The target was a nuclear transport factor 2 family protein from the Bacteroidota/Chlorobiota group.

Target sequence: MQIDNLKIAQQYYEGWETSNKELLNVSPELKFTSPDGNFSGAKDFFDQCWQFSGVKFQNKIFLSGGENVCVKYNFPLPDGTAKPMVEWLTVKEGTITEIQVFYDKN

Starting nanobody, numbered sequentially along the chain: QVQLVESGGGLVQAGGSLRLSCAASRSTLRGLPIGWYRQAPGKQRELVADITVGGITNYADSVKGRFTIARDNAKNTAYLQMNSLKPEDTAVYYCNARTLGPYFSELWGQGTQVTVSS

The two are predicted to dock like this:
Amino acid sequence: MQIDNLKIAQQYYEGWETSNKELLNVSPELKFTSPDGNFSGAKDFFDQCWQFSGVKFQNKIFLSGGENVCVKYNFPLPDGTAKPMVEWLTVKEGTITEIQVFYDKN
Amino acid sequence: QVQLVESGGGLVQAGGSLRLSCAASRSTLRGLPIGWYRQAPGKQRELVADITVGGITNYADSVKGRFTIARDNAKNTAYLQMNSLKPEDTAVYYCNARTLGPYFSELWGQGTQVTVSS
């Protein structure tokens, strides 16, 4: 069966939006980096971040190639504005092994 | 800039109830994970209850069944209903909100004192 990395990434965001962890196909050894913090391991990632489940990522655009899926979206902020973000997902053997997040901290 | 303000604390007898409120200035609490934390004198701050953006609640074992976290999006307010209060619940209670998706921007209120007398 051929693995579709784009679908793995799409399901990851659907999992966040629907509060369904089973759709987040991440490695137990997940490496996560962002301008404001890093996590090593899926447990640390979920312990710190799962509170945001139910969030809606606005205007997602996906680009994929090989092991990589890049996702651009707008993240709603409490002041009514939205922050553009890019996430770079590395998917190996159907599992997300690394996530790098890019945004302007200001 | 967003600020959180807690209210509703005070002195209450054991077995009594209080409802804490958390309001945000110049922003909406909709779309934010909200948590209530408490810190008793000489102790570390601990999570009491939280609610995800999607509305899933979680409670510390010590308060489960007695405390209820809720939000009212129309009033832009989060609440902690505290029933069956015990002297052990005496602490400063803090509202916390997180921003910027799954990342670490945190907003804290100033805290409100809850004192439960024997």

Nothing here was measured: the structures were predicted, and each change was judged from its computed interface.

## Step 1: Position 104

We began in CDR3 with F104Y, and the modelled interaction got weaker. Tyrosine added only a hydroxyl, but neither version could be placed reliably on the target, so the cause stayed unclear.

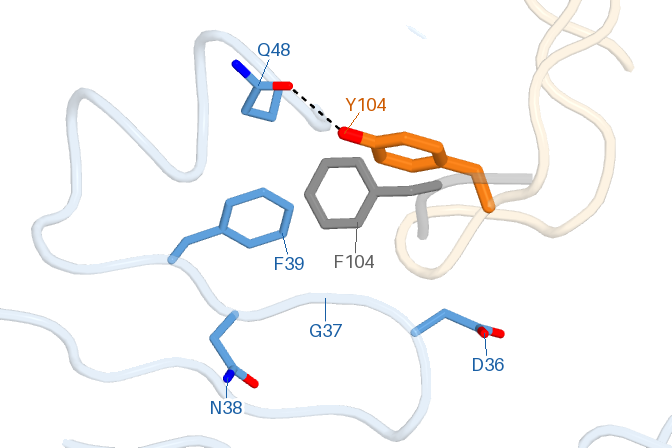
F104Y, with the old side chain gray, the new one orange, and target residues including Asp36 and Phe39 blue. These views use one predicted model apiece and draw its polar contacts as dashes; only those that persist from model to model count as bonds in the text.

## Step 2: Position 100

L100M, also in CDR3, was predicted to be harmless. The more flexible methionine left the nanobody's placement uncertain, and leucine stayed.

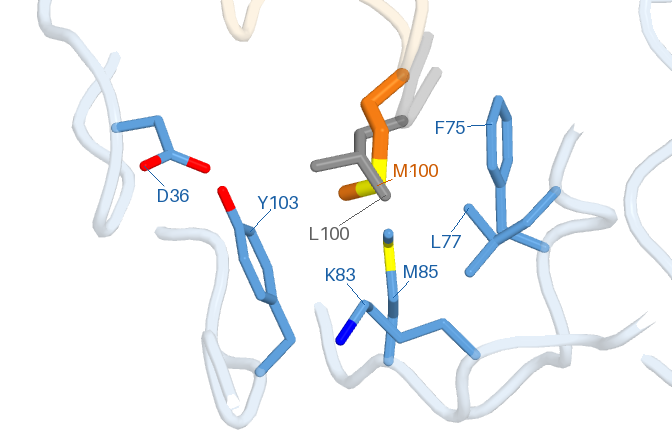
L100M with target Phe75, Leu77 and Met85.

## Step 3: Position 98

With R98T, the modelled interaction weakened. CDR3 lost a long, positive side chain, but there were no trustworthy contacts to interpret.

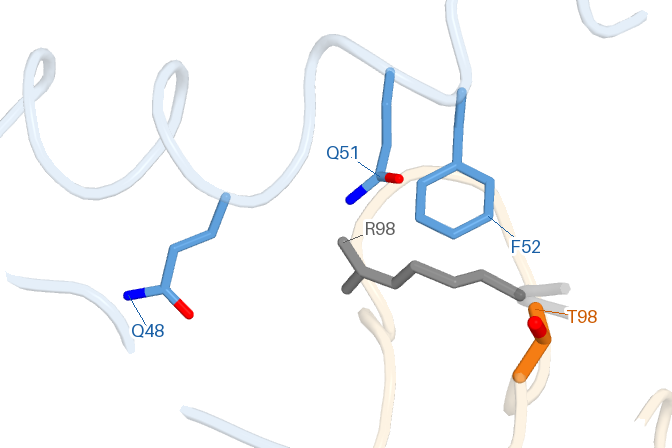
R98T with target Gln48, Gln51 and Phe52.

## Step 4: Positions 53 and 54

V53T and G54S together were predicted to be harmful. Both added hydroxyls to CDR2 without settling how the nanobody docked. The starting design remained the parent sequence.

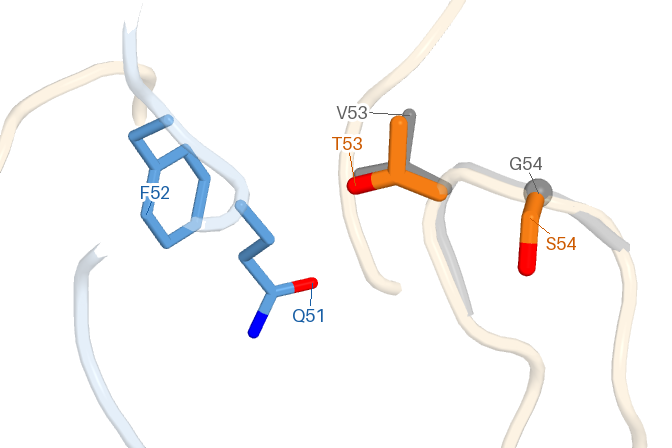
V53T and G54S with target Gln51 and Phe52, the old binder overlaid on the new pose.

## Step 5: Position 31

G31W, in CDR1, made the modelled interaction much stronger. Where glycine had offered no side chain, tryptophan lay against target Val55, Lys56 and Pro76, and the complex had a credible arrangement for the first time.

Why might that be? Valine, proline and the carbon stem of lysine all suit a broad aromatic ring, so these target loops probably gave the nanobody an anchor. Trp31 entered the parent sequence.

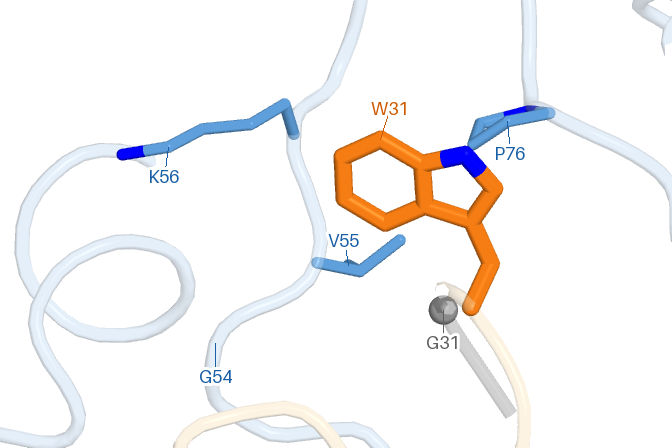
G31W with target Val55, Lys56 and Pro76.

## Step 6: Position 101

G101V left the modelled interaction essentially unchanged. The CDR3 glycine had only grazed target Asp36, whereas valine nestled among target Phe75, Leu77, Lys83, Met85 and Tyr103. Binder Phe104 also reached target Phe39, but the binder's own Tyr103 lost its backbone hydrogen bond to target Asp36. The gains and the loss may have cancelled, and the change was not kept.

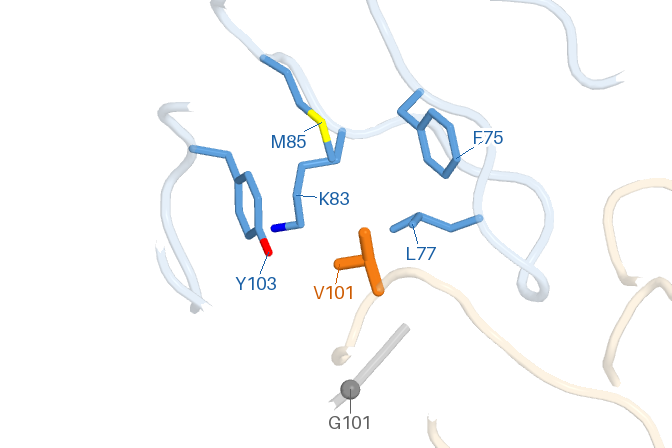
G101V with target Phe75, Leu77 and Met85, the old binder overlaid on the new pose.

## Step 7: Position 98

R98Q was predicted to be harmful. Glutamine hydrogen-bonded to target Gln51, as arginine had. Further along CDR3, however, Phe104 left target Cys49 and Phe52, and the backbone bond to target Asp36 disappeared. Arginine, which stayed, perhaps offered something through its length or charge that a hydrogen bond alone could not replace.

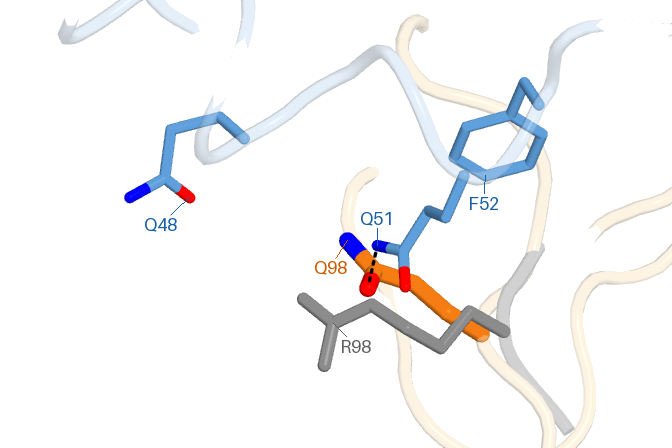
R98Q with target Gln48, Gln51 and Phe52.

## Step 8: Position 27

After S27L, the modelled interaction was much weaker. Both serine and leucine touched target Pro78 from CDR1. Elsewhere, binder Thr28 and Arg98 gained hydrogen bonds to the target backbone, while CDR3 lost its bond to target Asp36 and the contact between binder Phe104 and target Phe52. That mixed picture did not explain so large a drop. Serine stayed.

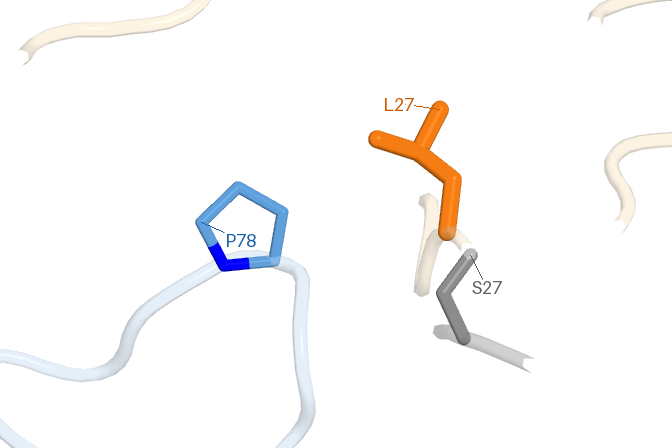
S27L with target Pro78.

## Step 9: Positions 98 and 100

Pairing R98F with L100F weakened the modelled interaction. Binder Phe98 lay against target Gln51 and Phe52, but its ring could not supply arginine's hydrogen bond to Gln51. Position 100 traded target Phe75 and Lys83 for Phe52, and the backbone bond to target Asp36 went again. The added rings apparently failed to repay those losses, and neither was kept.

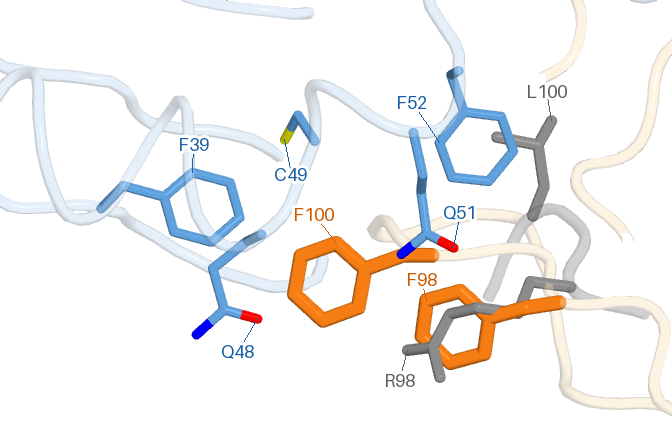
R98F and L100F with target Gln51 and Phe52, the old binder overlaid on the new pose.

## Step 10: Positions 28 and 53

T28N with V53T was predicted to be very harmful. In the parent sequence, Thr28 rested on target Pro78 and shared a backbone hydrogen bond with it. Val53 made backbone bonds to target Gln51 and Ser53 while fitting against target Phe52, Gly54 and Val55.

The variant had no dependable placement and was dropped. Threonine resembles valine in shape, so its polarity was one suspect, but Asn28 could equally have been responsible.

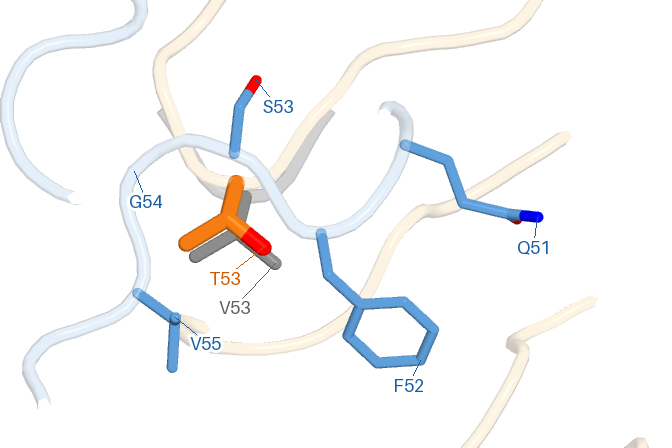
V53T with target Gln51 through Val55, the variant overlaid on the earlier pose.

## Step 11: Positions 28 and 53

T28M and V53I made the modelled interaction much weaker. Met28 kept the backbone bond to target Pro78 but lost threonine's packing there. Ile53 kept valine's packing partners but lost the bond to target Ser53, and binder Trp31 came away from target Val55 and Lys56. Extra bulk at either position may have dislodged that anchor. The parent sequence stood.

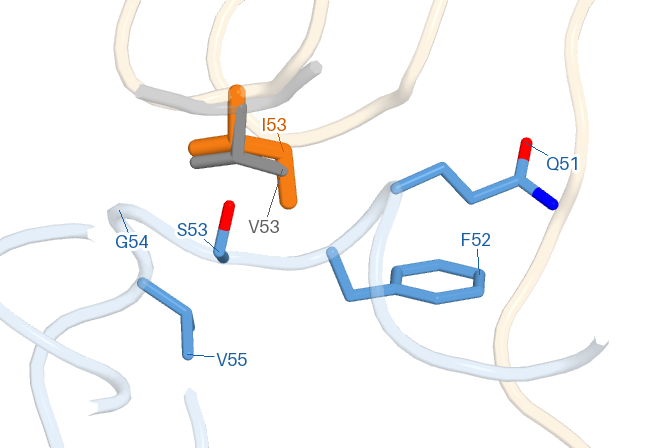
V53I with target Gln51 through Val55.

## Step 12: Positions 52 and 101

T52H and G101V made the modelled interaction stronger. In CDR2, threonine had touched target Gln51, and histidine extended the contact to Trp50 in the same helix. Binder Val101 again filled the patch around target Phe75, Leu77 and Met85. Binder Phe104 exchanged target Phe52 for Phe39, and the backbone bond between binder Tyr103 and target Asp36 was lost.

Since G101V alone had been neutral on this same parent, histidine seemed to make the difference, perhaps by setting its ring against the target's tryptophan. Both changes were carried forward.

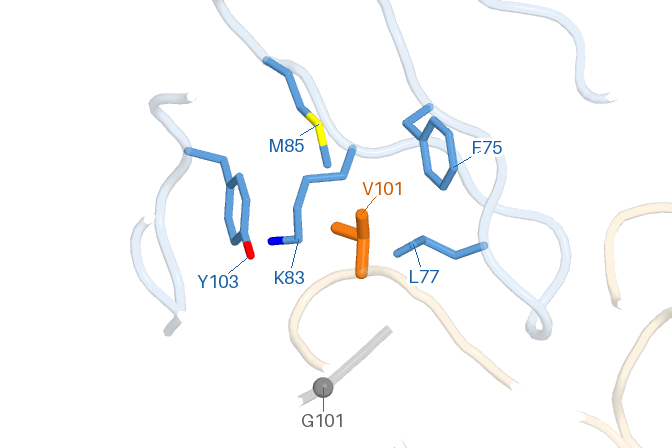
G101V with target Phe75, Met85 and Tyr103, the old binder overlaid on the new pose.

## Step 13: Positions 98 and 102

The combination of R98W and P102T was predicted to be harmful. In this parent, Arg98 only brushed target Gln51 and Phe52; tryptophan pressed against both and hydrogen-bonded to Gln51. Position 102 switched its backbone bond from target Tyr103 to Asp36.

Contacts appeared at target Ser19 and Cys49, but binder Tyr103 and Phe104 lost their packing on target Asp36 and Phe39, respectively. No clear cause emerged, and the pair was discarded.

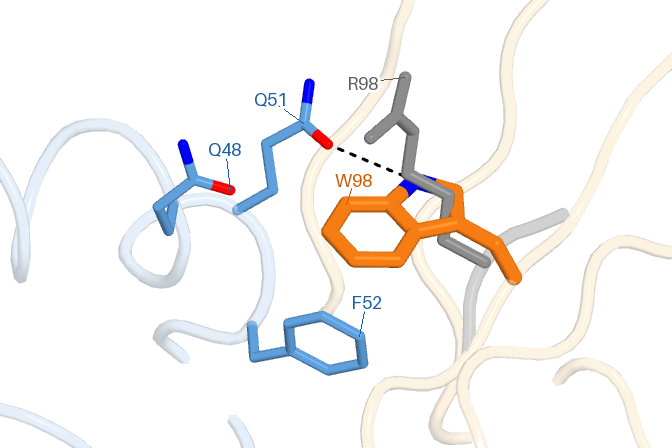
R98W with target Gln48, Gln51 and Phe52.

## Step 14: Position 52

H52Q sharply weakened the modelled interaction. Glutamine still touched target Gln51, but the Trp50 contact vanished and the nanobody shifted. Neither threonine nor glutamine had reached that tryptophan, which suggested that histidine's flat ring mattered. His52 stayed.

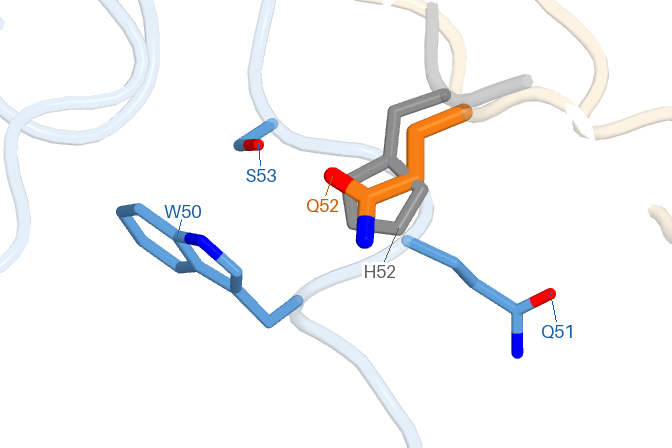
H52Q with target Trp50, Gln51 and Ser53.

## Step 15: Positions 27 and 100

S27V plus L100Y was predicted to do considerable harm. Val27 still met target Pro78, and Tyr100 added target Phe75 to leucine's contact with Phe52. But the nanobody moved, separating its Thr28 from target Pro78 and its Val101 from target Phe75. Tyrosine may have crowded its neighbour, or position 27 may again have resisted a larger, greasier residue. Neither change was retained.

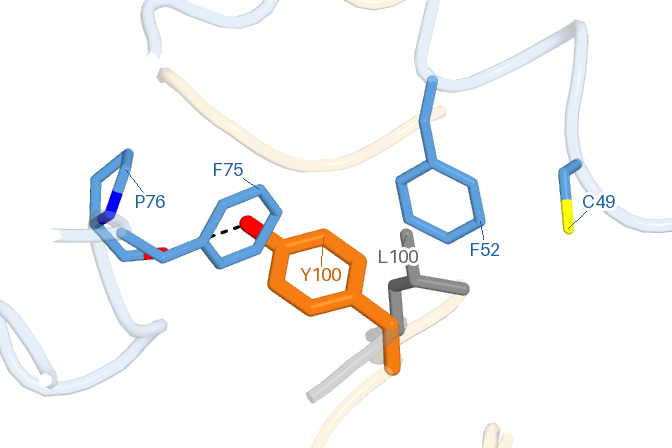
L100Y with target Cys49, Phe52 and Phe75.

## Step 16: Positions 102 and 103

P102F plus Y103K was predicted to be helpful. Proline had made a backbone hydrogen bond to target Tyr103, whereas phenylalanine spread across target Phe32, Ser34, Val101 and Tyr103, a largely hydrophobic surface built mostly from strands. Binder Lys103 stayed against target Asp36, though without tyrosine's backbone bond.

Meanwhile, binder Arg98 gained a hydrogen bond to the backbone of target Gln48 and packing on Phe52, binder Ile56 reached target Ser19, and binder Leu100 and Val101 shed some contacts. Burying a ring and placing a positive charge beside aspartate were both plausible benefits, but neither was tested alone. Both changes joined the parent sequence.

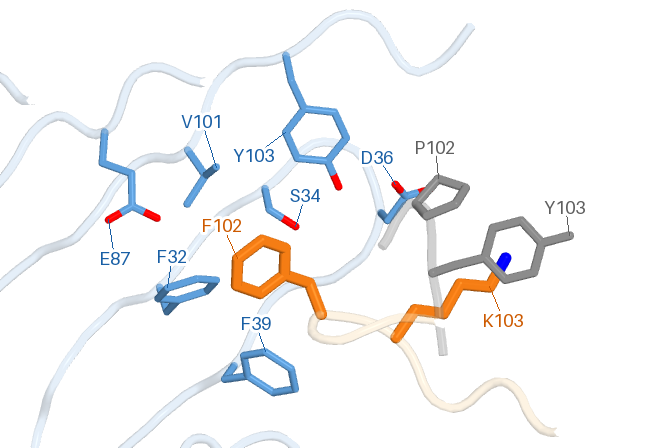
P102F and Y103K with target Phe32, Ser34, Asp36 and Val101, the old binder overlaid on the new pose.

## Step 17: Position 53

With V53S, the modelled interaction became far weaker. Serine preserved the backbone bond to target Gln51 and the contact with Phe52, but no longer reached target Gly54 or Val55. Binder Trp31 also lost target Lys56, and binder Phe102 lost target Val101. Valine's compact, nonpolar shape probably helped seat the other loops too, and it stayed.

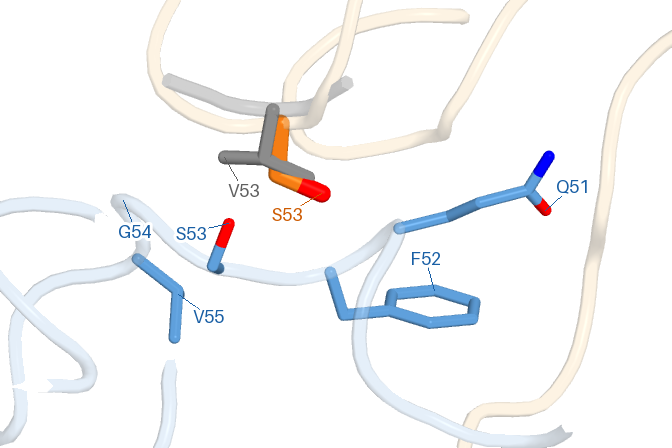
V53S with target Gln51 through Val55.

## Step 18: Positions 27 and 53

S27R and V53E together were predicted to be very harmful. Ser27 had rested on target Pro78, and Val53 on target Phe52, Gly54 and Val55. With long, charged residues in their places, the nanobody could no longer be positioned reliably. Burying glutamate there would probably be costly, although arginine's share was unknown. Both were rejected.

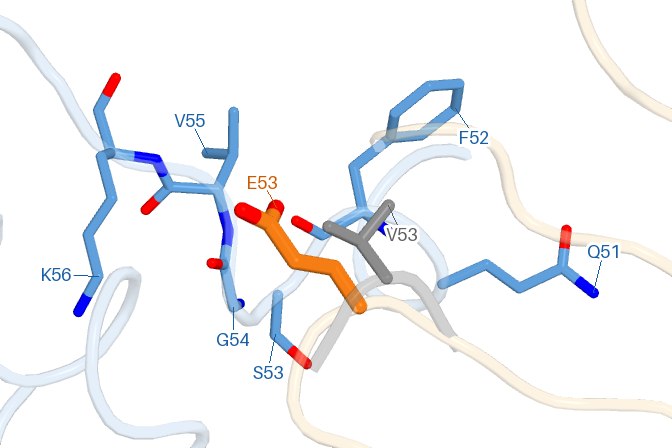
V53E with target Gln51 through Lys56, the variant overlaid on the earlier pose.

## What the predictions favored

The best design came from step 16 and carried G31W, T52H, G101V, P102F and Y103K. Its interface was confidently predicted, with a modelled interaction far stronger than at the start.

Final sequence: QVQLVESGGGLVQAGGSLRLSCAASRSTLRWLPIGWYRQAPGKQRELVADIHVGGITNYADSVKGRFTIARDNAKNTAYLQMNSLKPEDTAVYYCNARTLVFKFSELWGQGTQVTVSS

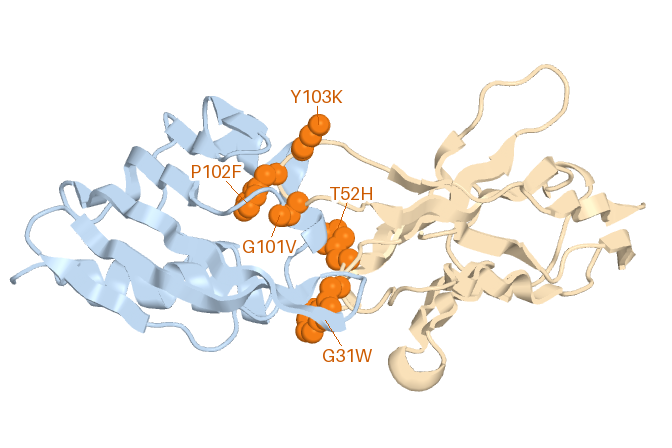
The final complex, with the target pale blue, the binder pale orange, and side chains that differ from the start as orange spheres.

So what did this target want? In CDR1, the predictions favored a large aromatic residue at 31 against target Val55, Lys56 and Pro76, with small, polar Ser27 and Thr28 beside target Pro78. In CDR2, they favored histidine's ring at 52 against target Trp50, and compact, hydrophobic valine at 53. Backbone hydrogen bonds tied binder Val53 and Gly54 to target Gln51 and Ser53.

In CDR3, they favored arginine at 98, hydrogen-bonded to target Gln48 and Gln51. Binder Val101, neutral alone, ended up against target Cys49, Phe52 and Phe75. An aromatic residue at 102 on the target's strands and a positive one at 103 beside target Asp36 were favored as a pair.

The predictions argued against enlarging position 27, trading His52 for glutamine, or replacing Arg98 or Val53. Variants that altered Thr28 or put a ring at 100 also fared worse, though always alongside another change.